Side-chain preferences of a nanobody directed at a YahF/FdrA-like protein

The surface covered by the starting nanobody centers on the N-terminal strand of the target, a YahF/FdrA-like protein from Enterobacteriaceae. Neighboring helices and loops flank this strand with a mixture of charged and hydrophobic side chains. All structures and outcomes described here come from computation, and none from experiment.

The target sequence is MSIRIVVKKNTYFDSVSLMSISTRANKLDGVEQAFVAMATEMNKGVLKNLGLLTPELEEAKSGDLMIVIKGASEAANDQTLVAIEDLFTHKEQGGSMKRAMPRLPVRRSMFLTATWR

The starting nanobody is QVQLVESGGGSVQPGESLRLSCQASGRLSSNAPMAWYRQAPGKQRELVARIYGEGEREYGDSAWGRFTISRDNTRNTVYLQMTSLNVEDTAVYYCNGRQYSARNPDEAYEYWGRGTQVTVSS

Here is the predicted structure of the unmutated complex.
Amino acid sequence: MSIRIVVKKNTYFDSVSLMSISTRANKLDGVEQAFVAMATEMNKGVLKNLGLLTPELEEAKSGDLMIVIKGASEAANDQTLVAIEDLFTHKEQGGSMKRAMPRLPVRRSMFLTATWR
Amino acid sequence: QVQLVESGGGSVQPGESLRLSCQASGRLSSNAPMAWYRQAPGKQRELVARIYGEGEREYGDSAWGRFTISRDNTRNTVYLQMTSLNVEDTAVYYCNGRQYSARNPDEAYEYWGRGTQVTVSS
């Protein structure tokens, strides 16, 4: 188990969209808990009650987006984060792209087998 | 070449805090993912925390709620702030850096420091 934390500064989404994204993220394989919400005091209170509030999340401002993922592994959390970002961009609706992962710096590091001399 | 040098380890009592530092030198890019791992006697090396170039953070179970990773790019240094230490945190703590190949982005080079000892005992 490991926990991924992302804070996106000055990034607004409405609460209905974020609830939908959170619900879908919580159903993904390898996810124990996912929380996607604006960094309001109420939402930080929910994180605190879940035992997921940290100093870096407390520092987030109300206009910031919080993504918190408790998952089976670092690799599982990489895949979950890609899926969440796809939901924000609606790329799942577009379907025809190979889902090449242009935002995968972490995934590259997790799936590379490197030989270096 | 890339060198990673850990410092800040030592002996403390349960409940106390330590801050570990890892200074990078050489051609490690400022957005390279950097991490802390630890290995206790008789155990496998485990992830403690990682910070990504985009500012995302990852914490292992053992670090959650107690440890914080941070980065200062002006000093090429990554920190691990450890609080509420207990005897199970006794281990050698290793800095890790991951540099992606400019030639082949599917390949990465991993660099390791020699480690710093943290001992928590009453």
């Amino acid at each position: 188990m490991s926990i991924r934390i992302v804070v996106k500064k000055n990034t607004y989404f409405d609460s209905v969209s974020l609830m939908s994204i959170s619900t879908r993220a919580n159903k993904l394989d390898g996810v124990e808990q996912a929380f996607v919400a604006m960094a309001t005091e109420m939402n930080k209170g929910v994180l605190k009650n879940l035992g997921l509030l940290t100093p870096e999340l407390e520092e987030a401002k109300s206009g910031d987006l919080m993504i918190v993922i408790k998952g089976a592994s670092e690799a599982a959390n990489d895949q979950t984060l890609v899926a969440i970002e796809d939901l924000f961009t609606h790329k799942e609706q577009g379907g025809s792209m190979k889902r090449a992962m242009p935002r995968l710096p972490v995934r590259r590091s997790m799936f590379l087998t490197a030989t270096w001399r | 070449q890339v060198q990673l040098v850990e410092s800040g380890g030592g002996s403390v009592q349960p409940g106390e805090s330590l801050r570990l530092s890892c200074q990078a030198s050489g051609r490690l890019s400022s957005n390279a993912p950097m991490a802390w791992y630890r290995q206790a006697p008789g155990k496998q090396r485990e992830l403690v925390a990682r910070i990504y170039g985009e500012g995302e953070r990852e914490y292992g179970d053992s670090a959650w709620g107690r440890f914080t990773i941070s980065r200062d790019n002006t000093r090429n240094t990554v920190y691990l702030q450890m609080t509420s230490l207990n005897v199970e945190d006794t281990a050698v703590y290793y800095c890790n850096g991951r540099q992606y190949s400019a030639r082949n982005p599917d390949e990465a080079y991993e660099y390791w420091g020699r480690g710093t000892q943290v001992t928590v005992s009453s």

Numbering is sequential along each chain and follows no antibody scheme. At the outset, the binder's CDR2 runs along the target strand, with Arg57 and Tyr59 making backbone hydrogen bonds to Ile5 and Ile3. Binder Arg50 and Glu58 form salt bridges with target Glu74 and Arg4, respectively, and framework Trp64 rests on target Ile3, Ile5, Leu52 and Thr54. Each round modifies the current lead, the best design so far, and is judged against it. All replacements are in the binder.

Round 1 makes Asn31Leu and Pro33Ser in CDR1, and the design ranks far higher. Neither original residue has a steady contact. In the shifted pose, Leu31 only grazes target Met110, Ser33 remains unengaged, and binder Tyr52 loses its hydrogen bond to target Glu74. These contacts do not explain the gain. Both replacements enter the current lead.

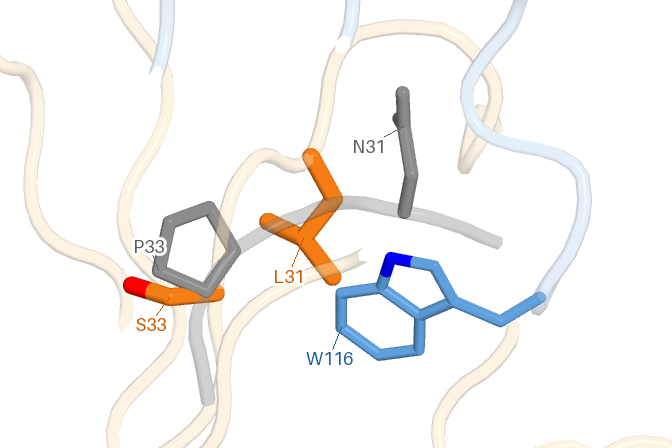
Asn31Leu and Pro33Ser with the old binder laid onto the new pose, showing old side chains in gray, new ones in orange and target Trp116 in blue. These views use one predicted model apiece and draw its polar contacts as dashes; the description keeps to bonds found in a majority of the models.

Round 2 tests Arg50Asn in CDR2, which is predicted to be severely damaging. Arg50 forms a salt bridge with target Glu74, and without it no reliable binding mode emerges. Short, neutral asparagine presumably cannot stand in for the long, charged arginine.

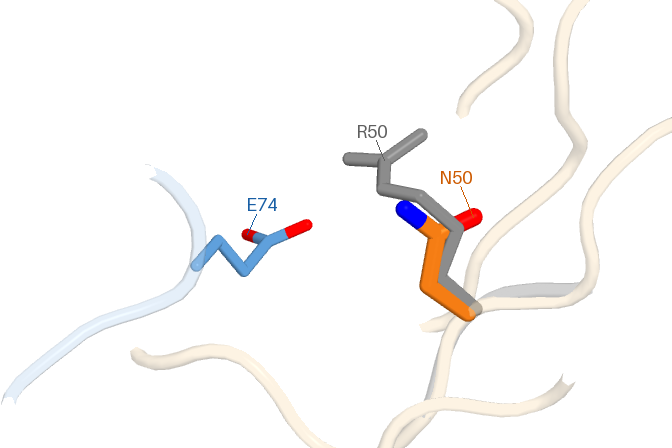
Arg50Asn beside target Glu74, with the variant laid onto the earlier pose.

In round 3, Arg50Lys and Tyr59Asn, both in CDR2, cause predicted affinity to fall sharply. The model cannot place this variant with confidence. Lysine keeps the charge but lacks arginine's broad hydrogen-bonding head, while asparagine removes a ring that lies on target Ile5 and hydrogen-bonds to target Glu56. Either loss could be responsible.

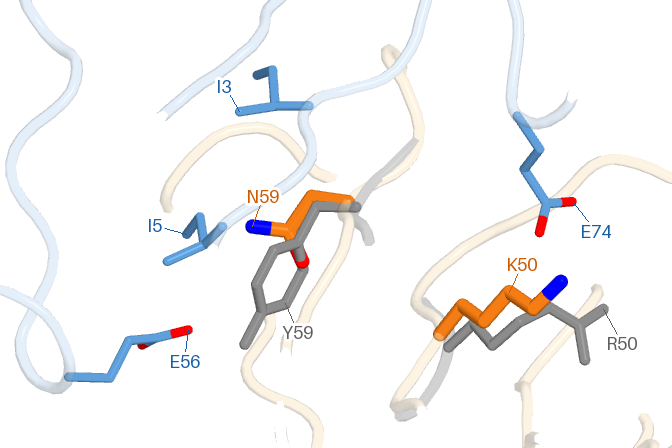
Arg50Lys and Tyr59Asn laid onto the earlier pose, with target Ile3, Ile5, Glu56 and Glu74.

Round 4 introduces Ala32Val in CDR1, and the change is computed to be favorable. Alanine only brushes target Val106 and Met110, whereas valine packs against Arg107. Binder Glu54 and Glu56 also gain salt bridges to target Arg107 and Arg4, respectively. The added bulk may help seat the binder against the target's C-terminal loop. Val32 is carried forward.

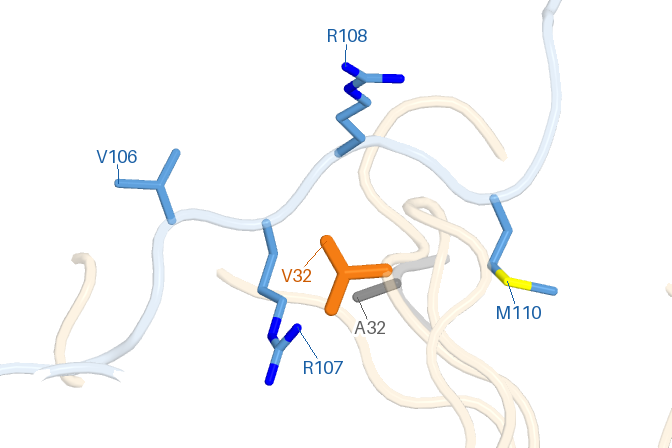
Ala32Val with target Val106, Arg107, Arg108 and Met110.

Round 5 pairs Ile51Phe with Arg57Val in CDR2 and is predicted to improve binding. Phenylalanine packs against target Met110, which isoleucine scarcely reaches. Valine gives up a salt bridge with target Glu56 but keeps the backbone bond to Ile5 and adds packing on that residue. Binder Gly55 gains a backbone bond with target Val7, while binder Glu54 lets go of Arg107 and Arg108. Aromatic rings suit methionine and valine suits strands, so either replacement may contribute. Both join the current lead.

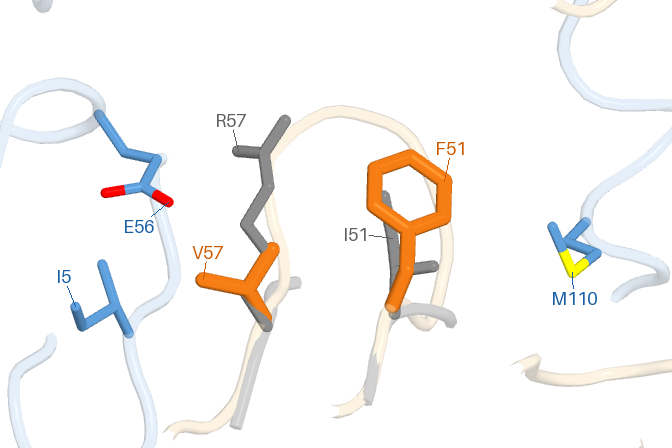
Ile51Phe and Arg57Val with target Ile5, Glu56 and Met110.

With Ser29Tyr and Ser33Trp in CDR1, the round 6 design ranks far lower and has no dependable pose. In the current lead, Ser29 makes a backbone hydrogen bond to target Ser109, and Ser33 lightly touches Met110. One of the large rings may crowd the site, but this round cannot say which.

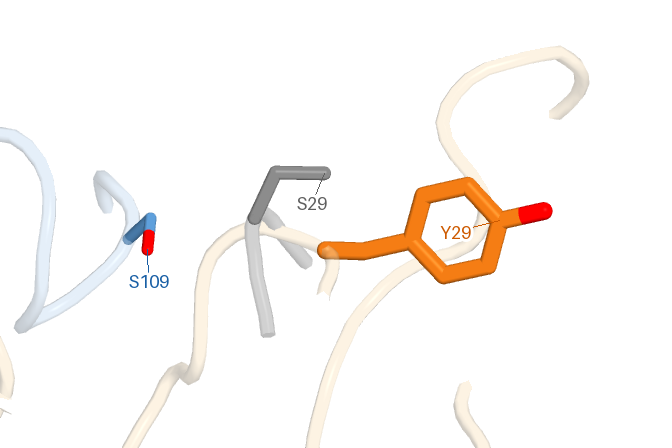
Ser29Tyr near target Ser109, with the variant laid onto the earlier pose.

Round 7 combines Val57Pro and Glu58Thr in CDR2, a pair predicted to impair binding severely. No convincing complex is obtained. Proline lacks the amide hydrogen used in strand pairing, which threatens the bond to target Ile5. Threonine removes a carboxylate that pairs with target Arg4 and hydrogen-bonds to Ser2 and Asn77. Both are plausible causes.

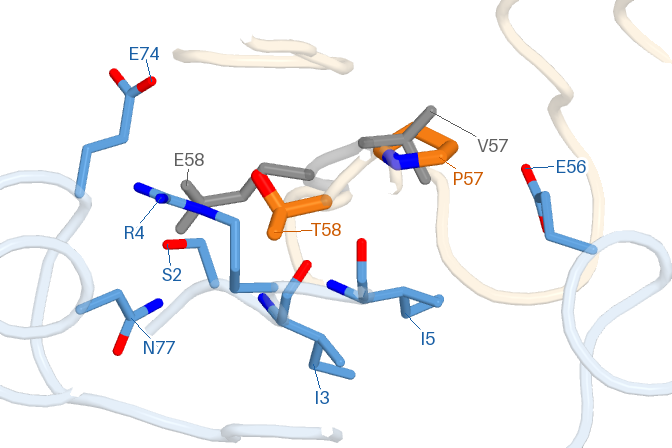
Val57Pro and Glu58Thr laid onto the earlier pose, with target Ser2, Ile3, Arg4, Ile5, Glu56, Glu74 and Asn77.

Round 8 makes Leu31Tyr in CDR1, and predicted affinity falls. In the current lead, Leu31 bonds through its backbone to target Ser109 and Met110 and packs against Phe111. Tyrosine holds no steady contact, the pose shifts, and binder Tyr100 moves from target Arg107 to Leu104. The larger ring may fit this loop poorly.

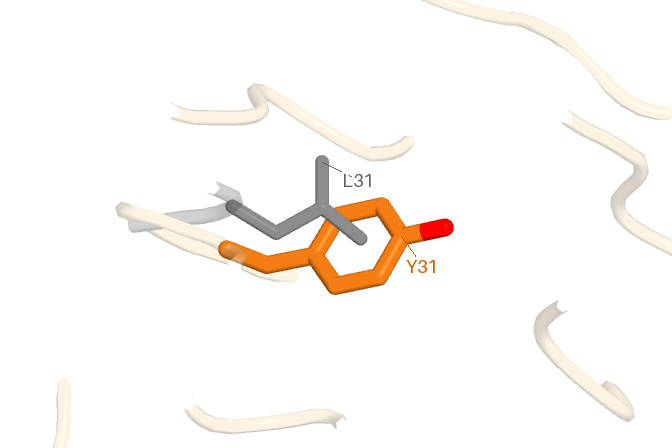
Leu31Tyr with the old binder laid onto the new pose and no target residue close enough to draw.

In round 9, Leu28Asn in CDR1 and Glu58Arg in CDR2 are computed to be highly unfavorable. The variant cannot be positioned reliably. Asparagine removes a hydrophobic partner of target Phe111, and arginine puts a positive charge where glutamate pairs with target Arg4. Repulsion is a likely contributor, although it is not tested alone.

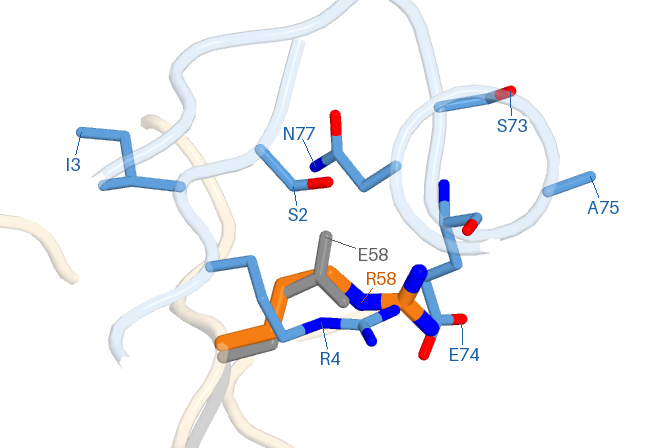
Glu58Arg laid onto the earlier pose, with target Ser2, Ile3, Arg4, Glu74 and Asn77 among the residues drawn.

Round 10 brings together Phe51Gly and Glu58Thr in CDR2, and the design ranks far lower. Glycine leaves target Met110 almost uncovered. Threonine makes only glancing contact with Ser2, Ile3, Arg4 and Glu74, losing glutamate's salt bridge and hydrogen bonds. New packing of binder Val32 on target Arg108 evidently does not compensate.

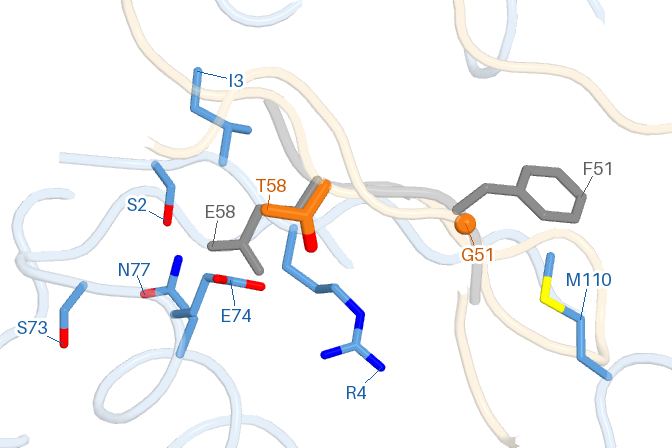
Phe51Gly and Glu58Thr with target Ser2, Ile3, Arg4, Ser73, Glu74, Asn77 and Met110.

Gly55Arg, the CDR2 replacement of round 11, is predicted to be very damaging. The backbone bond to target Val7 survives, and arginine adds packing on Val7 and Lys9, but its charge now lies beside that lysine. The pose shifts and binder Tyr100 leaves target Arg107. Repulsion, or the loss of glycine's backbone freedom, may outweigh the added contact.

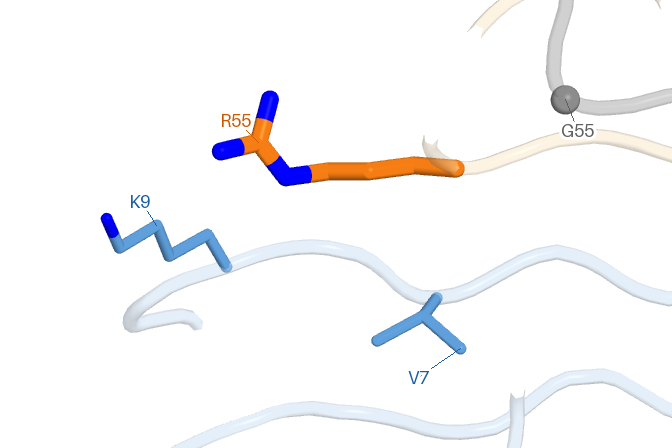
Gly55Arg with target Val7 and Lys9.

Round 12 makes Val32Asp in CDR1 and Phe51Leu in CDR2, which together are predicted to impair binding. The new residues still pack on target Arg107 and Met110, respectively, and binder Arg98 gains a salt bridge with target Glu74. The contacts offer no clear explanation, though aspartate forms no salt bridge to offset the cost of covering its charge.

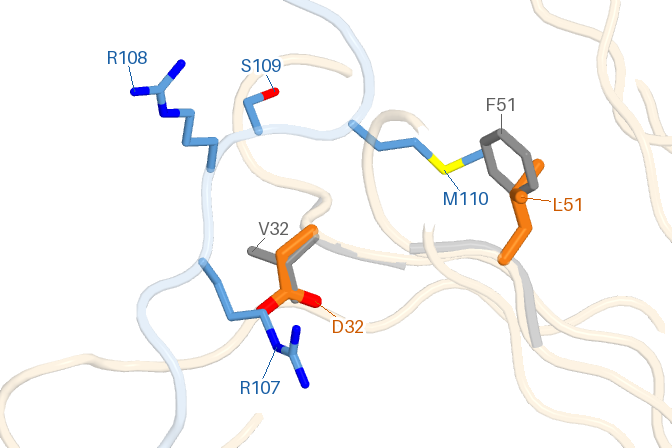
Val32Asp and Phe51Leu with target Arg107, Arg108, Ser109 and Met110.

Round 13 applies Tyr52Arg and Tyr59Phe to CDR2, and predicted affinity falls steeply. Tyr52 hydrogen-bonds to target Arg4 and lies against Arg4 and Arg107. In a shifted pose, arginine reaches target Asp78 but brings its own charge close to Arg4. Phe59 preserves strand pairing and packing, yet lacks the hydroxyl that bonds to target Glu56. Both changes may carry a cost.

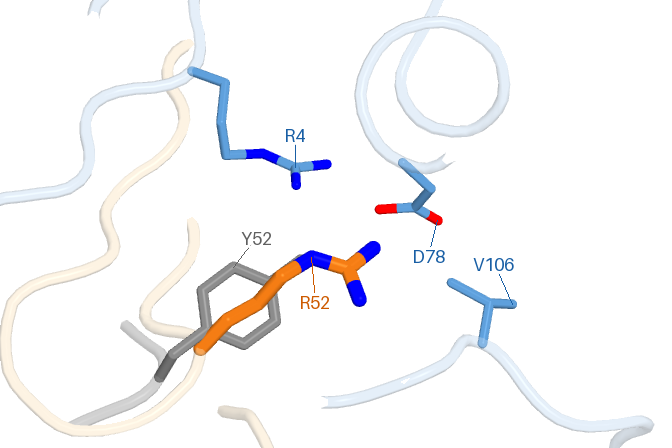
Tyr52Arg with target Arg4, Asp78 and Val106, the old binder laid onto the new pose.

In round 14, Leu28Arg and Val32Leu in CDR1 are predicted to be tolerated, with little change in rank. Position 28 loses target Ser109 and Phe111, position 32 loses Arg107, and both now skim Trp116. This suggests that the CDR1 contacts can rearrange at little cost. The current lead is retained.

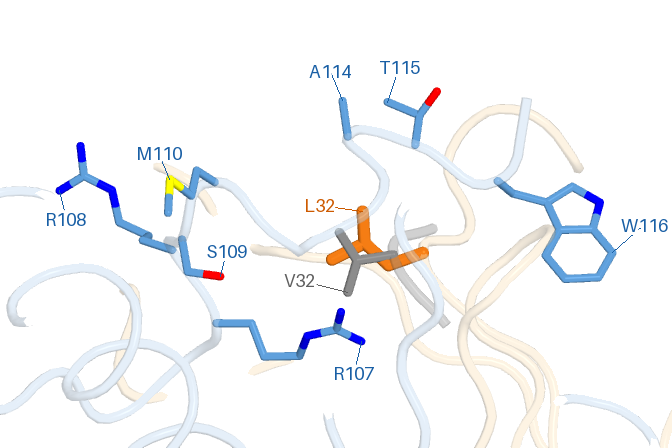
Val32Leu beside target Arg107, Met110, Ala114, Trp116 and neighboring residues.

Round 15 restores a CDR1 residue with Leu31Asn and adds Arg103Tyr in CDR3, and the design ranks about level with the current lead, which stays. Asn31 loses leucine's contacts with target Ser109, Met110 and Phe111, while position 103 has no steady contact in either form. As the pose shifts, binder Arg50 and Arg98 gain contacts with target Glu74, perhaps in compensation. Leu31 thus appears dispensable here, and lost contacts alone may not explain round 8.

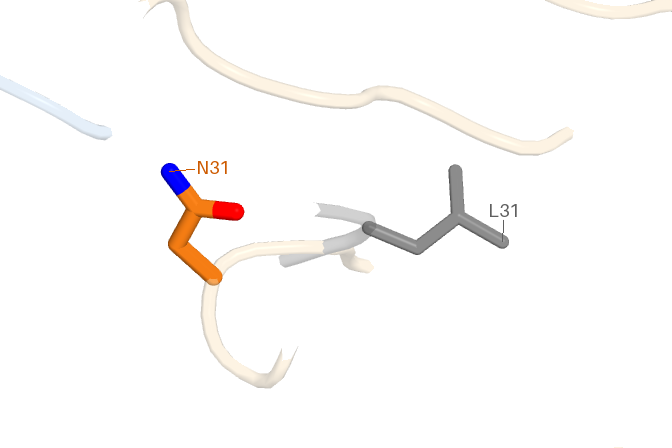
Leu31Asn with the old binder laid onto the new pose and no target residue near enough to show.

Round 16 tests Ser29Tyr alone in CDR1, and predicted affinity is essentially unchanged. The hydrogen bond to target Ser109 persists, as it uses the binder's backbone. The replacement is not kept, but it points to Ser33Trp, alone or in combination, as the problem in round 6.

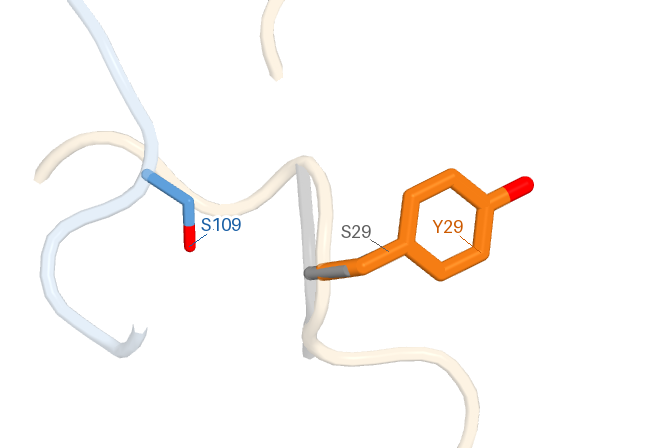
Ser29Tyr beside target Ser109.

Round 17 joins Ser30Leu in CDR1 with Glu58Asp in CDR2 and is computed to be unfavorable. Position 30 only grazes target Ser109 either way. Aspartate keeps the salt bridge with target Arg4 and the bond to Asn77 but loses Ser2 and Ile3. The bonds from binder Gly55 to target Val7 and from binder Tyr37 to target Glu74 also disappear. The shorter acid may disturb the fit along the strand, though Leu30 cannot be excluded.

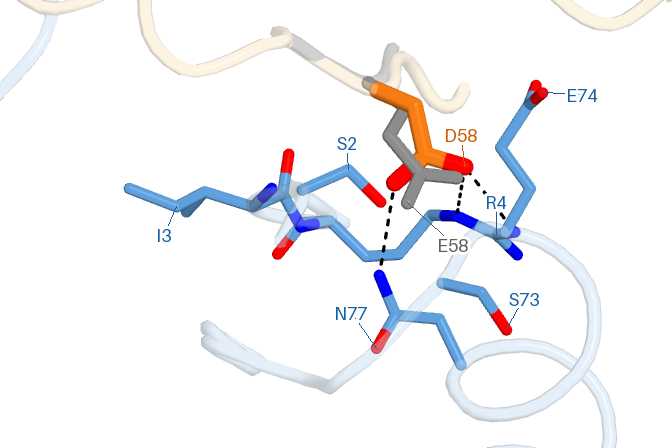
Glu58Asp with target Ser2, Ile3, Arg4, Ser73, Glu74 and Asn77.

For round 18, Ser33Val in CDR1 accompanies Arg50Tyr in CDR2, and the design ranks far lower. No trustworthy pose is found. Valine adds bulk near target Met110, and tyrosine cannot form the salt bridge with Glu74. The latter loss could suffice, judging from round 2.

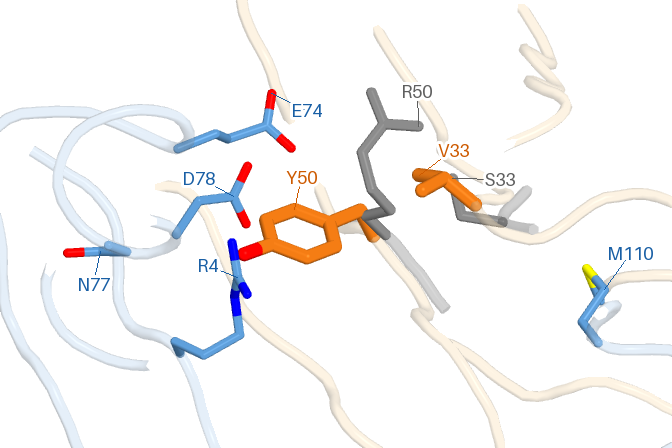
Ser33Val and Arg50Tyr laid onto the earlier pose, with target Arg4, Glu74, Asn77, Asp78 and Met110.

Round 19 makes Glu56Gly in CDR2 and Tyr109Ile in CDR3, a combination predicted to be strongly damaging. Binder Glu56 packs on target Arg4 and Val6 and forms salt bridges with Arg4 and Arg107. The variant binds in a different pose, with glycine faintly touching target Tyr12 and Phe13. Position 109 has no steady contact before or after, so the missing carboxylate is the likelier cause.

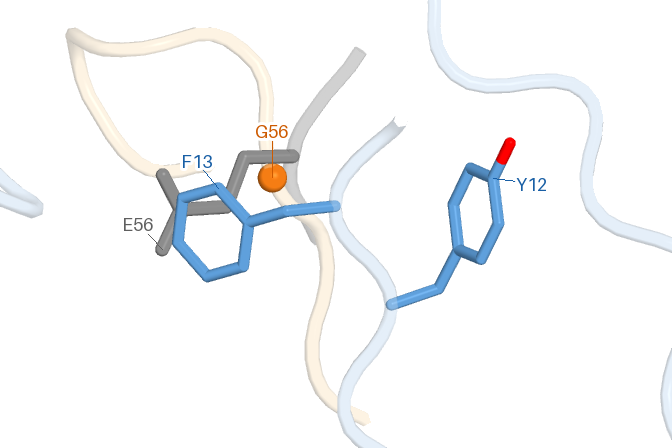
Glu56Gly near target Tyr12 and Phe13, with the old binder laid onto the new pose.

The best design overall is that of round 5, carrying Asn31Leu, Ala32Val, Pro33Ser, Ile51Phe and Arg57Val. It ranks far higher than the starting nanobody, and its interface is predicted with confidence.

Its sequence is QVQLVESGGGSVQPGESLRLSCQASGRLSSLVSMAWYRQAPGKQRELVARFYGEGEVEYGDSAWGRFTISRDNTRNTVYLQMTSLNVEDTAVYYCNGRQYSARNPDEAYEYWGRGTQVTVSS

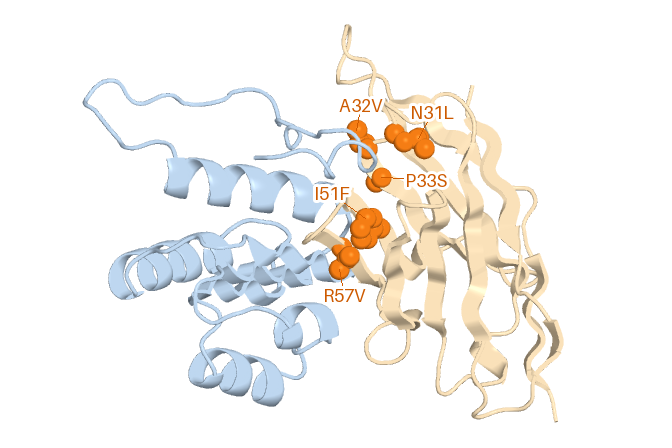
The final complex, with the target in pale blue, the binder in pale orange and the side chains that differ from the start as orange spheres.

The predictions favor a binder whose CDR2 pairs with the target strand through the backbone of positions 55, 57 and 59, with Trp64, which was never varied, covering the adjacent hydrophobic patch. Around this strand they favor arginine at binder position 50 for target Glu74, glutamates at 56 and 58 for Arg4, tyrosines at 52 and 59, and glycine at 55. Val32 against target Arg107 is favored over alanine, and Phe51 against Met110 is favored together with Val57. Binder positions 28, 29 and 31 appear more forgiving, although tyrosine at 31 ranks lower. The changes to avoid are loss of Arg50, positive charge near target Arg4 or Lys9, shortened or missing acids at 56 and 58, proline in the paired strand, and bulk at 33. Of these, only replacing Arg50 and placing arginine beside Lys9 are tested alone, and the rest are inferred from paired replacements.